Engineer: The target is 2,3,4,5-tetrahydropyridine-2,6-dicarboxylate N-acetyltransferase from Bacillota.

Target sequence: MRRTTTYPVNGHNAMASWRRVAPFWRVAWNFFWIELSRFLPFLRLKSWLLRHLVGMDVAPTASIGVMAMPDILRPDLIHIGPESIIGYNVTILTHEFLPRAYRLGAVEIGAWVLIGANATILPGVRIGDGAIVGAGAVVTRDVPAGTMVGGVPARVIGRVDGDTRASRPGPPLSLEQETAP

Starting minibinder: MLFDFSEEEKEILKEVKEKMKEYKSPQDLFEYVVKKYPDEDIKKVFRILLIFFEVIVEELLNQ

Predicted starting complex, target first:
């Protein structure tokens, strides 16, 4: 389950009421600096800008790839721990517009996490320390520490802990098994 | 200067330079400056953004 709060809206669709999520000046400010930051390759400068100008809780040692797209309306709800890597073109959402409601939920990314390129992180998930999110995955629920997830929706596909290269002793299983490094 | 600012905008730029050293959060200073003008003046908000861009970039280049 994602940790989100749902706010009903009346009249027009929820996106038309986006000002209920954040005031216009804040969104303009966030949009400006976030869009500029997406083109920056300089990791320390980028994390500094997102932290100090946008209000994201981004550890100074976190690395954020080019074209990564943090939530424009509520980037203050994004938390990224030390040494984590956010791949190219990753989308991190802390809001969702539905036709008759909007949702808000913080995203908490731990330390030493890898978020693969083009992954999408939905509002209200926690990604535990040392987890790996596969490229292109859509994360719709919490990712336990030290696990590897992938797919749409993302599911656990293995463990990452210090034994990620370990092989099981035993007889040869198949030709494909024997030829894979 | 990176942009061609009006005399009014140059006064805003001067204020931003001075107050940037006093404010802990550029977002707070931006809110303060923007709220001197009617809400939904998108053109004015964008011009003030350019002023902040100039000040912040100048500060970064001088580090």
């Amino acid at each position: 389950m994602r940790r989100t709060t749902t706010y009903p809206v009346n009249g027009h669709n929820a996106m038309a009421s986006w000002r209920r999520v954040a005031p216009f000046w804040r969104v303009a400010w966030n949009f400006f600096w976030i869009e500029l930051s997406r083109f920056l390759p300089f990791l320390r400068l980028k994390s500094w800008l997102l932290r100090h100008l946008v209000g994201m809780d981004v550890a100074p040692t976190a690395s954020i790839g080019v074209m990564a797209m943090p939530d424009i309306l509520r980037p203050d709800l994004i938390h990224i721990g030390p040494e984590s890597i956010i791949g190219y073109n990753v989308t991190i959402l802390t809001h969702e517009f539905l036709p008759r409601a909007y949702r808000l939920g913080a995203v908490e990314i731990g330390a030493w996490v890898l978020i693969g390129a083009n992954a999408t992180i939905l509002p209200g998930v926690r990604i535990g320390d040392g987890a790996i999110v596969g490229a292109g995955a859509v994360v719709t629920r919490d990712v336990p520490a030290g696990t590897m997830v992938g797919g749409v929706p993302a599911r656990v596909i293995g463990r990452v802990d210090g034994d990620t290269r370990a092989s099981r002793p035993g007889p040869p299983l198949s030709l494909e098994q024997e030829t894979a490094p | 200067m990176l942009f061609d600012f009006s005399e009014e905008e140059k006064e805003i730029l001067k204020e931003v330079k001075e107050k940037m050293k006093e404010y802990k959060s550029p977002q707070d200073l931006f809110e303060y400056v923007v709220k001197k003008y009617p809400d939904e003046d998108i053109k004015k908000v964008f011009r003030i953004l350019l002023i902040f861009f100039e000040v912040i970039v100048e500060e970064l280049l001088n580090q």

Analyst: All structures and binding outcomes here are computed, not measured.

Engineer: The starting design is our first template. What does F53D do to the binder?

Analyst: Binder F53, in helix 3, rests against target F32, W33 and L36. With aspartate there, predicted binding is much weaker. No reliable bound pose emerges, probably because a small, charged side chain is costly to bury against this hydrophobic patch.

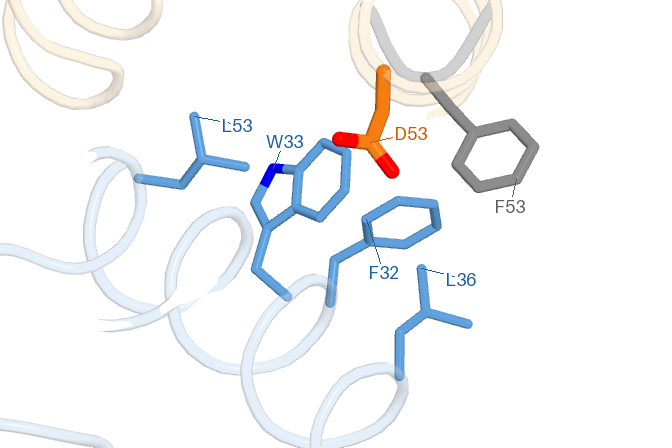
F53D is overlaid on the earlier design's pose near target F32, W33 and L36, with the old side chain gray, the new one orange and target residues blue. These views use one predicted model apiece and draw its polar contacts as dashes; a bond that most other predictions lack is treated as absent in the text.

Engineer: What about F30V, L49Q and I56L together?

Analyst: Binder F30, in helix 2, touches target W25 and W29. In helix 3, L49 meets target A28, W29 and F32, while I56 meets target W33 and L53. The modelled interaction gets much weaker, leaving no dependable pose. Losing a ring and burying a polar amide could both hurt, but this round cannot separate the swaps.

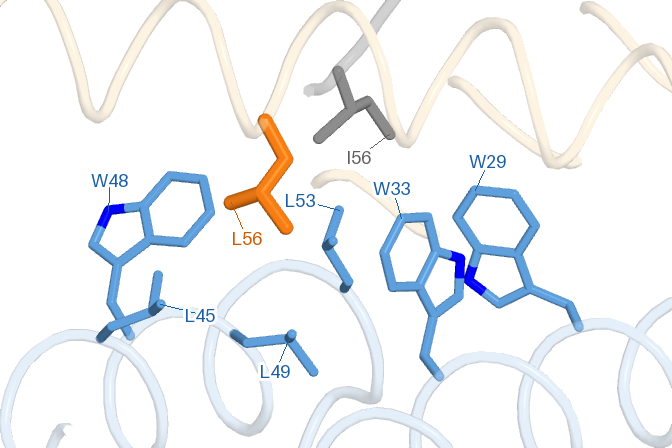
Binder swap I56L is shown near target W29, W33, W48 and L53.

Engineer: How does Q27Y fare?

Analyst: Binder Q27, in helix 2, contacts target W29 and L53 and hydrogen-bonds to the latter's backbone. Predicted binding is much stronger, so this becomes the template. Y27 lies against target W25, R26 and W29 and hydrogen-bonds to the R26 backbone, while binder D39 picks up contact with target W25. Tyrosine likely suits this spot because it offers the tryptophans a broad ring and can still form a hydrogen bond.

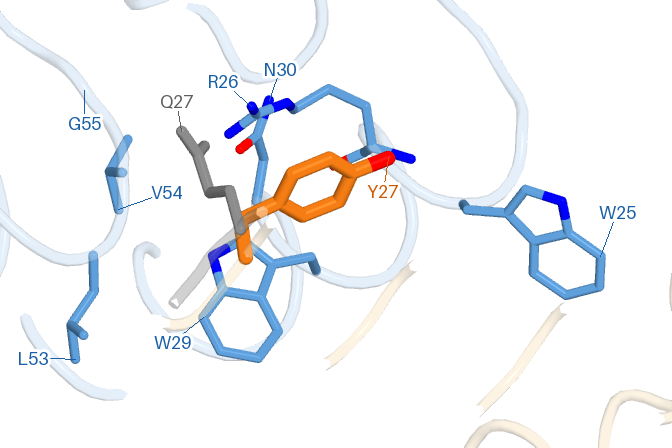
Q27Y is shown with target W25, R26, W29 and L53.

Engineer: Suppose the next round combines Y27Q with L49G.

Analyst: Binder Y27 holds those contacts with target W25, R26 and W29, and binder L49 now touches target W29 and F32. The pair is predicted to be strongly deleterious, and the binder cannot be placed with confidence. This variant is simply the starting design plus L49G. Since that design has a defined pose, the leucine probably matters in its own right: glycine removes its packing and tends to destabilize helices.

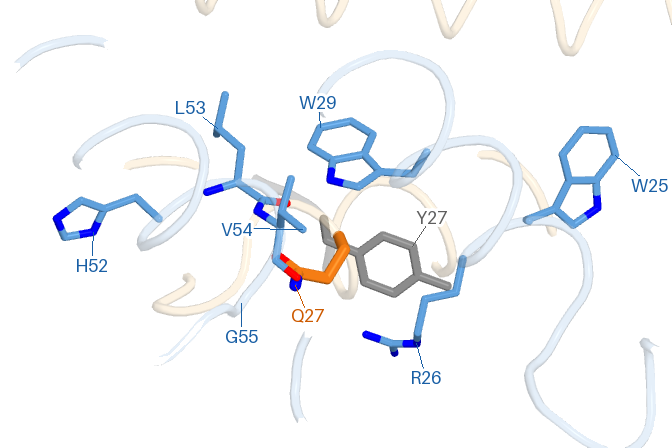
Y27Q appears beside target W25, R26, W29 and L53.

Engineer: And D4P?

Analyst: Binder D4 sits in a loop with no persistent target contact. The swap is predicted to be neutral, and the template keeps D4. Proline makes no lasting contact either, which likely explains the indifference.

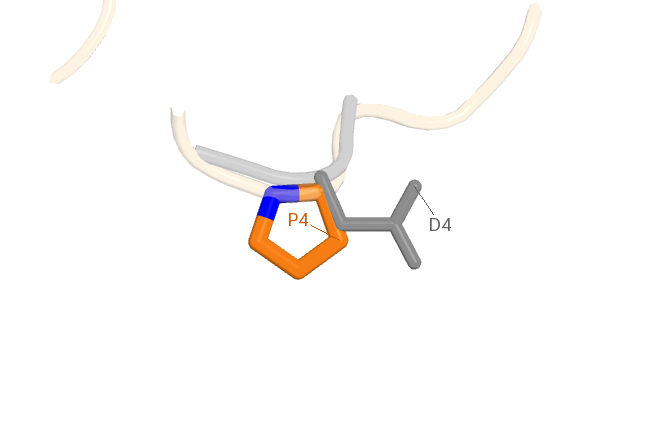
D4P is shown with no target residue close enough to draw.

Engineer: What happens with F30W, K35V and D39Y?

Analyst: Binder F30 touches target W25 and W29. Binder K35 in helix 2 and D39 in the following loop also lean on that W25. Predicted binding is far weaker, with no trustworthy pose. Larger rings might crowd target W25, though no single swap can be blamed.

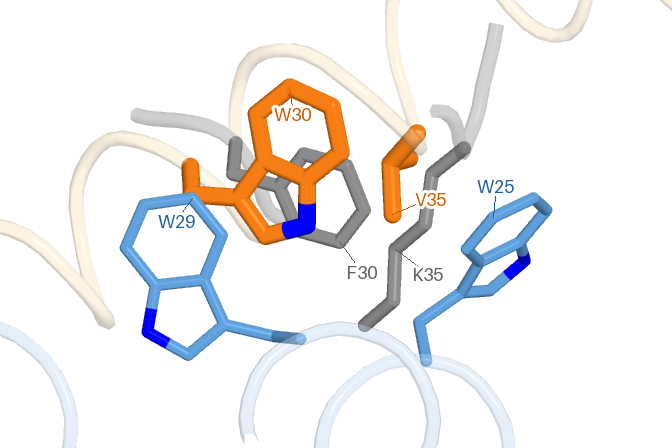
F30W and K35V are shown with target W25 and W29.

Engineer: How about E40I with F52I?

Analyst: Binder loop residue E40 forms a salt bridge with target R19, and F52 in helix 3 contacts target W29. The modelled interaction gets much weaker. I40 has no stable contact, although I52 still reaches target W29. Elsewhere, binder D39 loses target W25 and binder F53 loses target F32, while binder F46 and I56 gain target F32 and W48, respectively. The missing charge pair, the missing ring or both could be responsible.

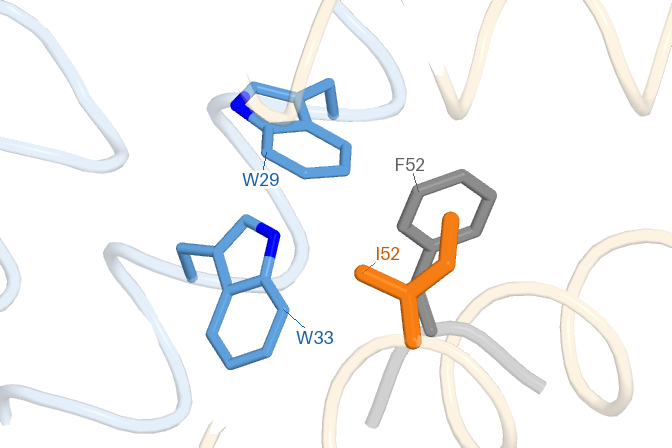
F52I is shown beside target W29 and W33.

Engineer: What do F30L and I56F do?

Analyst: Binder F30 sits against target W25 and W29, and binder I56 against target W33 and L53. Together the swaps are predicted to be highly deleterious, and no convincing complex forms. Both positions remain hydrophobic, which suggests that shape matters too, at one or both sites.

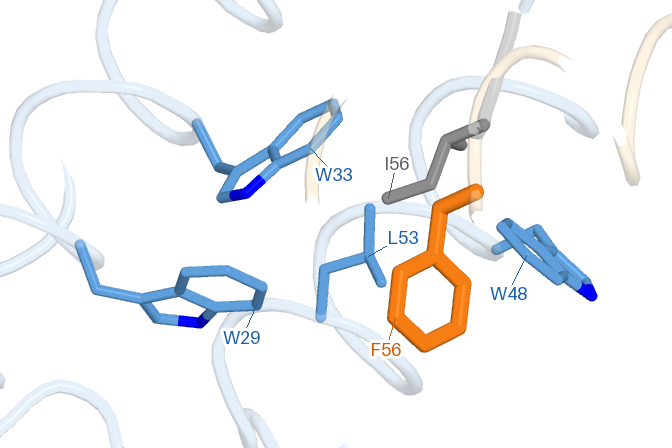
I56F appears among target W29, W33, W48 and L53.

Engineer: Take M1S and D39E next.

Analyst: Binder M1 is a loop residue without steady target contact, and binder D39 touches target W25. Predicted binding is stronger, and both swaps enter the template. S1 also makes no steady contact, but E39 forms a salt bridge with target R19 and lies against target F24 and W25. Glutamate's extra reach is a plausible explanation, though neither swap is tested alone.

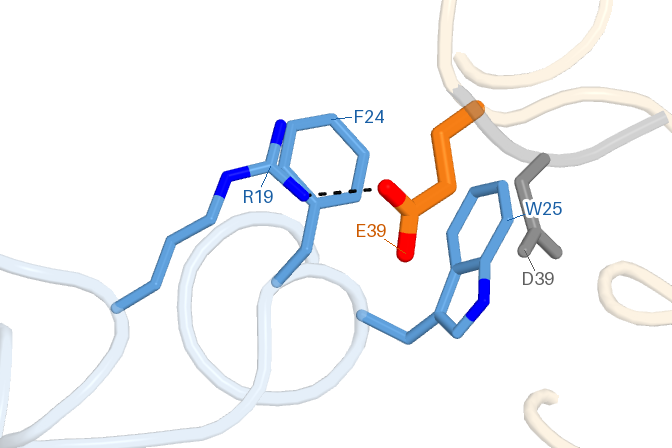
D39E is shown with target R19, F24 and W25.

Engineer: What comes of F30M plus V34M?

Analyst: Both are in binder helix 2, where F30 contacts target W25 and W29, and V34 contacts the same W25. The modelled interaction gets far weaker, even though the methionines keep those partners. Binder Y27 loses target W25 and trades its hydrogen bond to the target R26 backbone for another with that residue. Binder E31 gains contact with target W25 and a salt bridge to R26. Flexible chains may support the aromatic cluster poorly, and the added salt bridge apparently does not compensate.

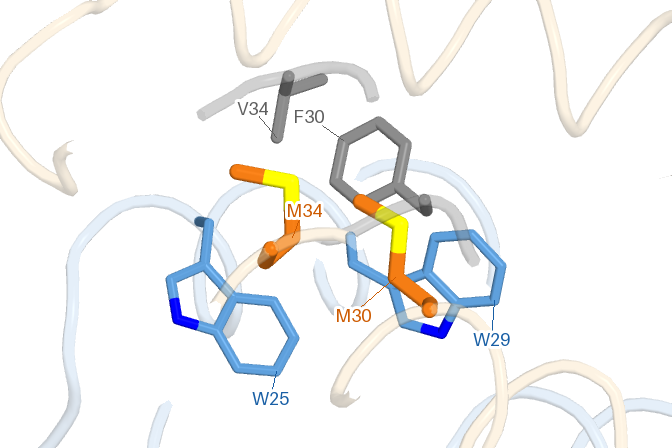
F30M and V34M appear beside target W25 and W29.

Engineer: And a round with Y27E, E39F and F53V?

Analyst: Binder Y27 engages target W25, R26 and W29, binder E39 engages target R19, F24 and W25, and binder F53 covers target F32, W33 and L36. Predicted binding is much weaker, and the pose is uncertain. Two interface rings and a salt-bridging charge disappear at once, so any of them could contribute.

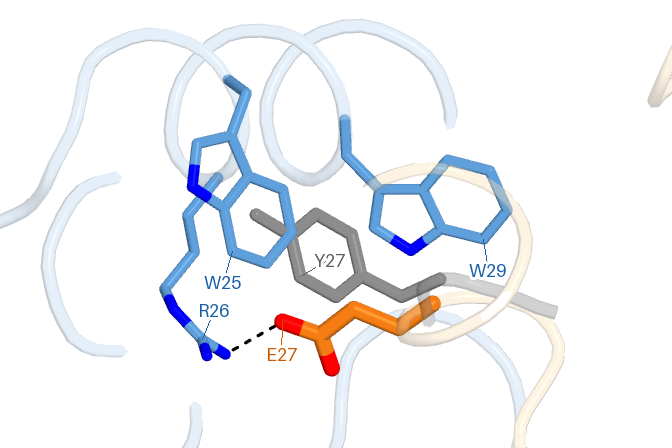
Y27E is shown near target W25, R26 and W29.

Engineer: What if L49V accompanies F53W?

Analyst: Binder L49 touches target W29 and F32, and F53, a helical turn away, touches target F32, W33 and L36. This combination is predicted to be strongly deleterious. V49 keeps only target F32, and W53 keeps target F32 and W33 but loses L36. Valine may be too short and tryptophan a poor fit, so enlarging one residue need not offset shrinking its neighbor.

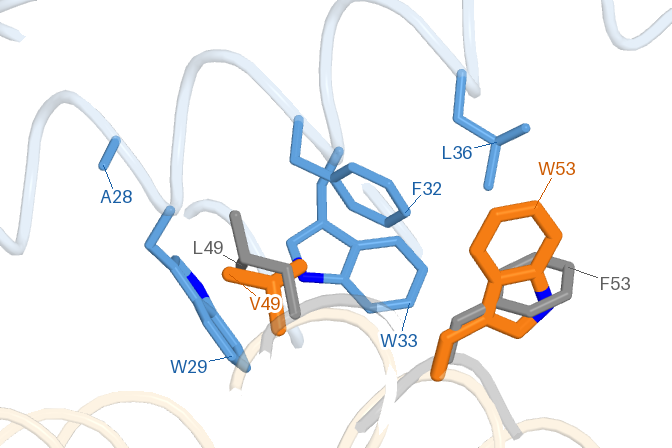
F53W and L49V are shown with target W29, F32, W33 and L36.

Engineer: How do V34A, P38A and E39G turn out?

Analyst: In binder helix 2, V34 contacts target W25 and P38 only grazes it. Binder E39 pairs with target R19 and touches F24 and W25. The modelled interaction gets stronger, and the template takes all three swaps. A34 still touches target W25, A38 has no lasting contact, and the G39 backbone hydrogen-bonds to target W25. Binder E40 now supplies the salt bridge to target R19 and the packing against F24 and W25. Smaller residues may let the loop settle around the tryptophan, but the credit belongs to the set.

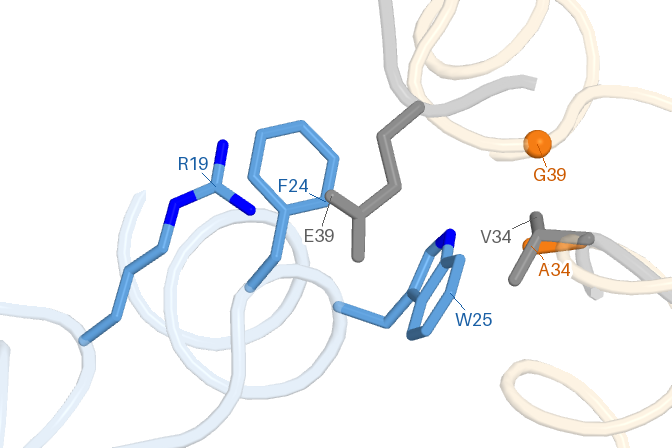
E39G and V34A appear with target R19, F24 and W25.

Engineer: What about F46W and F52L?

Analyst: In binder helix 3, F46 rests on target F32 and F52 on target W29. Predicted binding is far weaker. Yet W46 touches target F31 as well as F32, and L52 still meets target W29, so the contacts do not explain this result.

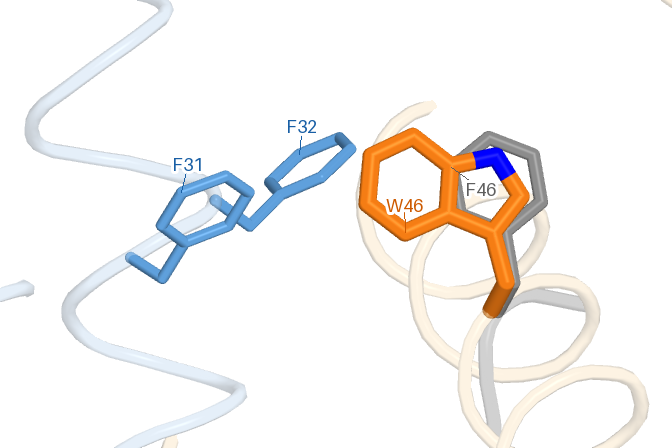
F46W is shown beside target F31 and F32.

Engineer: What does F30K do alone?

Analyst: Binder F30 still lies against target W25 and W29. The swap is predicted to be severely deleterious, with no reliable pose. Lysine brings a charge and lacks the flat ring that probably fits these tryptophans.

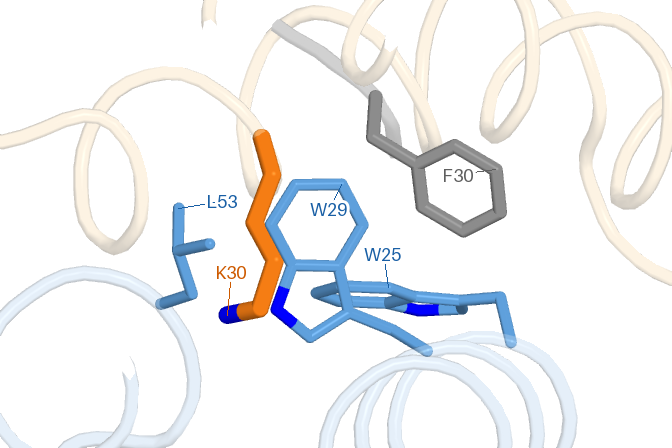
F30K is shown near target W25, W29 and L53.

Engineer: And Y27L, K35W and F52M?

Analyst: Binder Y27 contacts target W25, R26 and W29, while binder K35 and F52 touch target W25 and W29, respectively. The modelled interaction gets much weaker, and the binder's placement is unresolved. Losing two rings and tyrosine's hydrogen bond may be the cause, as may the added bulk at position 35.

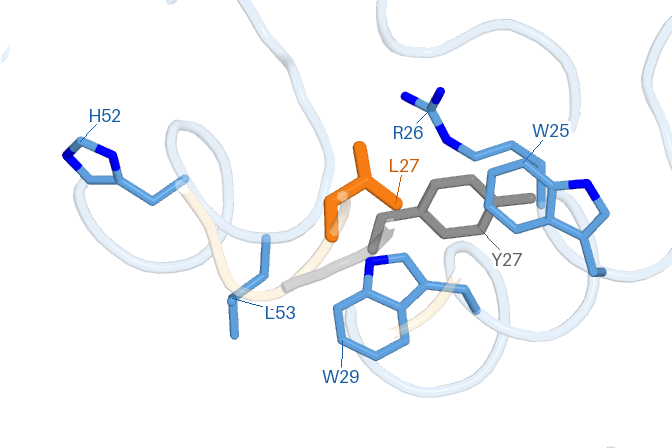
Y27L appears beside target W25, R26 and W29.

Engineer: Which design is best overall?

Analyst: It is the template carrying M1S, Q27Y, V34A, P38A and D39G relative to the start. Its predicted binding is much stronger than the starting design's, and its interface is modelled with confidence.

Final sequence: SLFDFSEEEKEILKEVKEKMKEYKSPYDLFEYVAKKYAGEDIKKVFRILLIFFEVIVEELLNQ

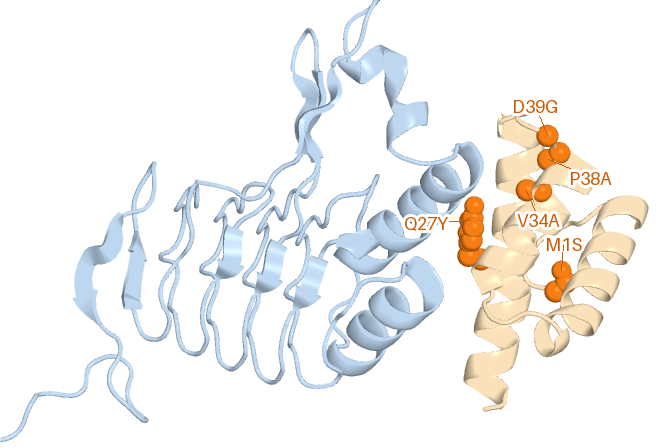
The whole final complex shows the target in pale blue and the binder in pale orange, with side chains that differ from the start as orange spheres.

Engineer: So what does this target want from a binder?

Analyst: The predictions favor a closely fitted hydrophobic face over the target's aromatic residues. Around target W25 and W29, that means binder Y27, with its ring and hydrogen bond, and F30. Over target F32, W33 and L36, it means binder F53. Single swaps support all three positions, and the comparison with the start supports leucine at binder position 49. Binder P26, I42, F46, L50, F52, I56 and L60 complete the face, though their individual contributions are not isolated.

Around the binder's loop, the predictions favor the small residues A34, A38 and G39 as a group, with a glutamate, here E40, within reach of target R19.

They disfavor charge at binder positions 30 and 53, at least the lysine and aspartate tried, and glycine at 49. Even hydrophobic replacements call for caution: every variant altering binder F30, L49, F52, F53 or I56 has much weaker predicted binding, although most carry several swaps at once.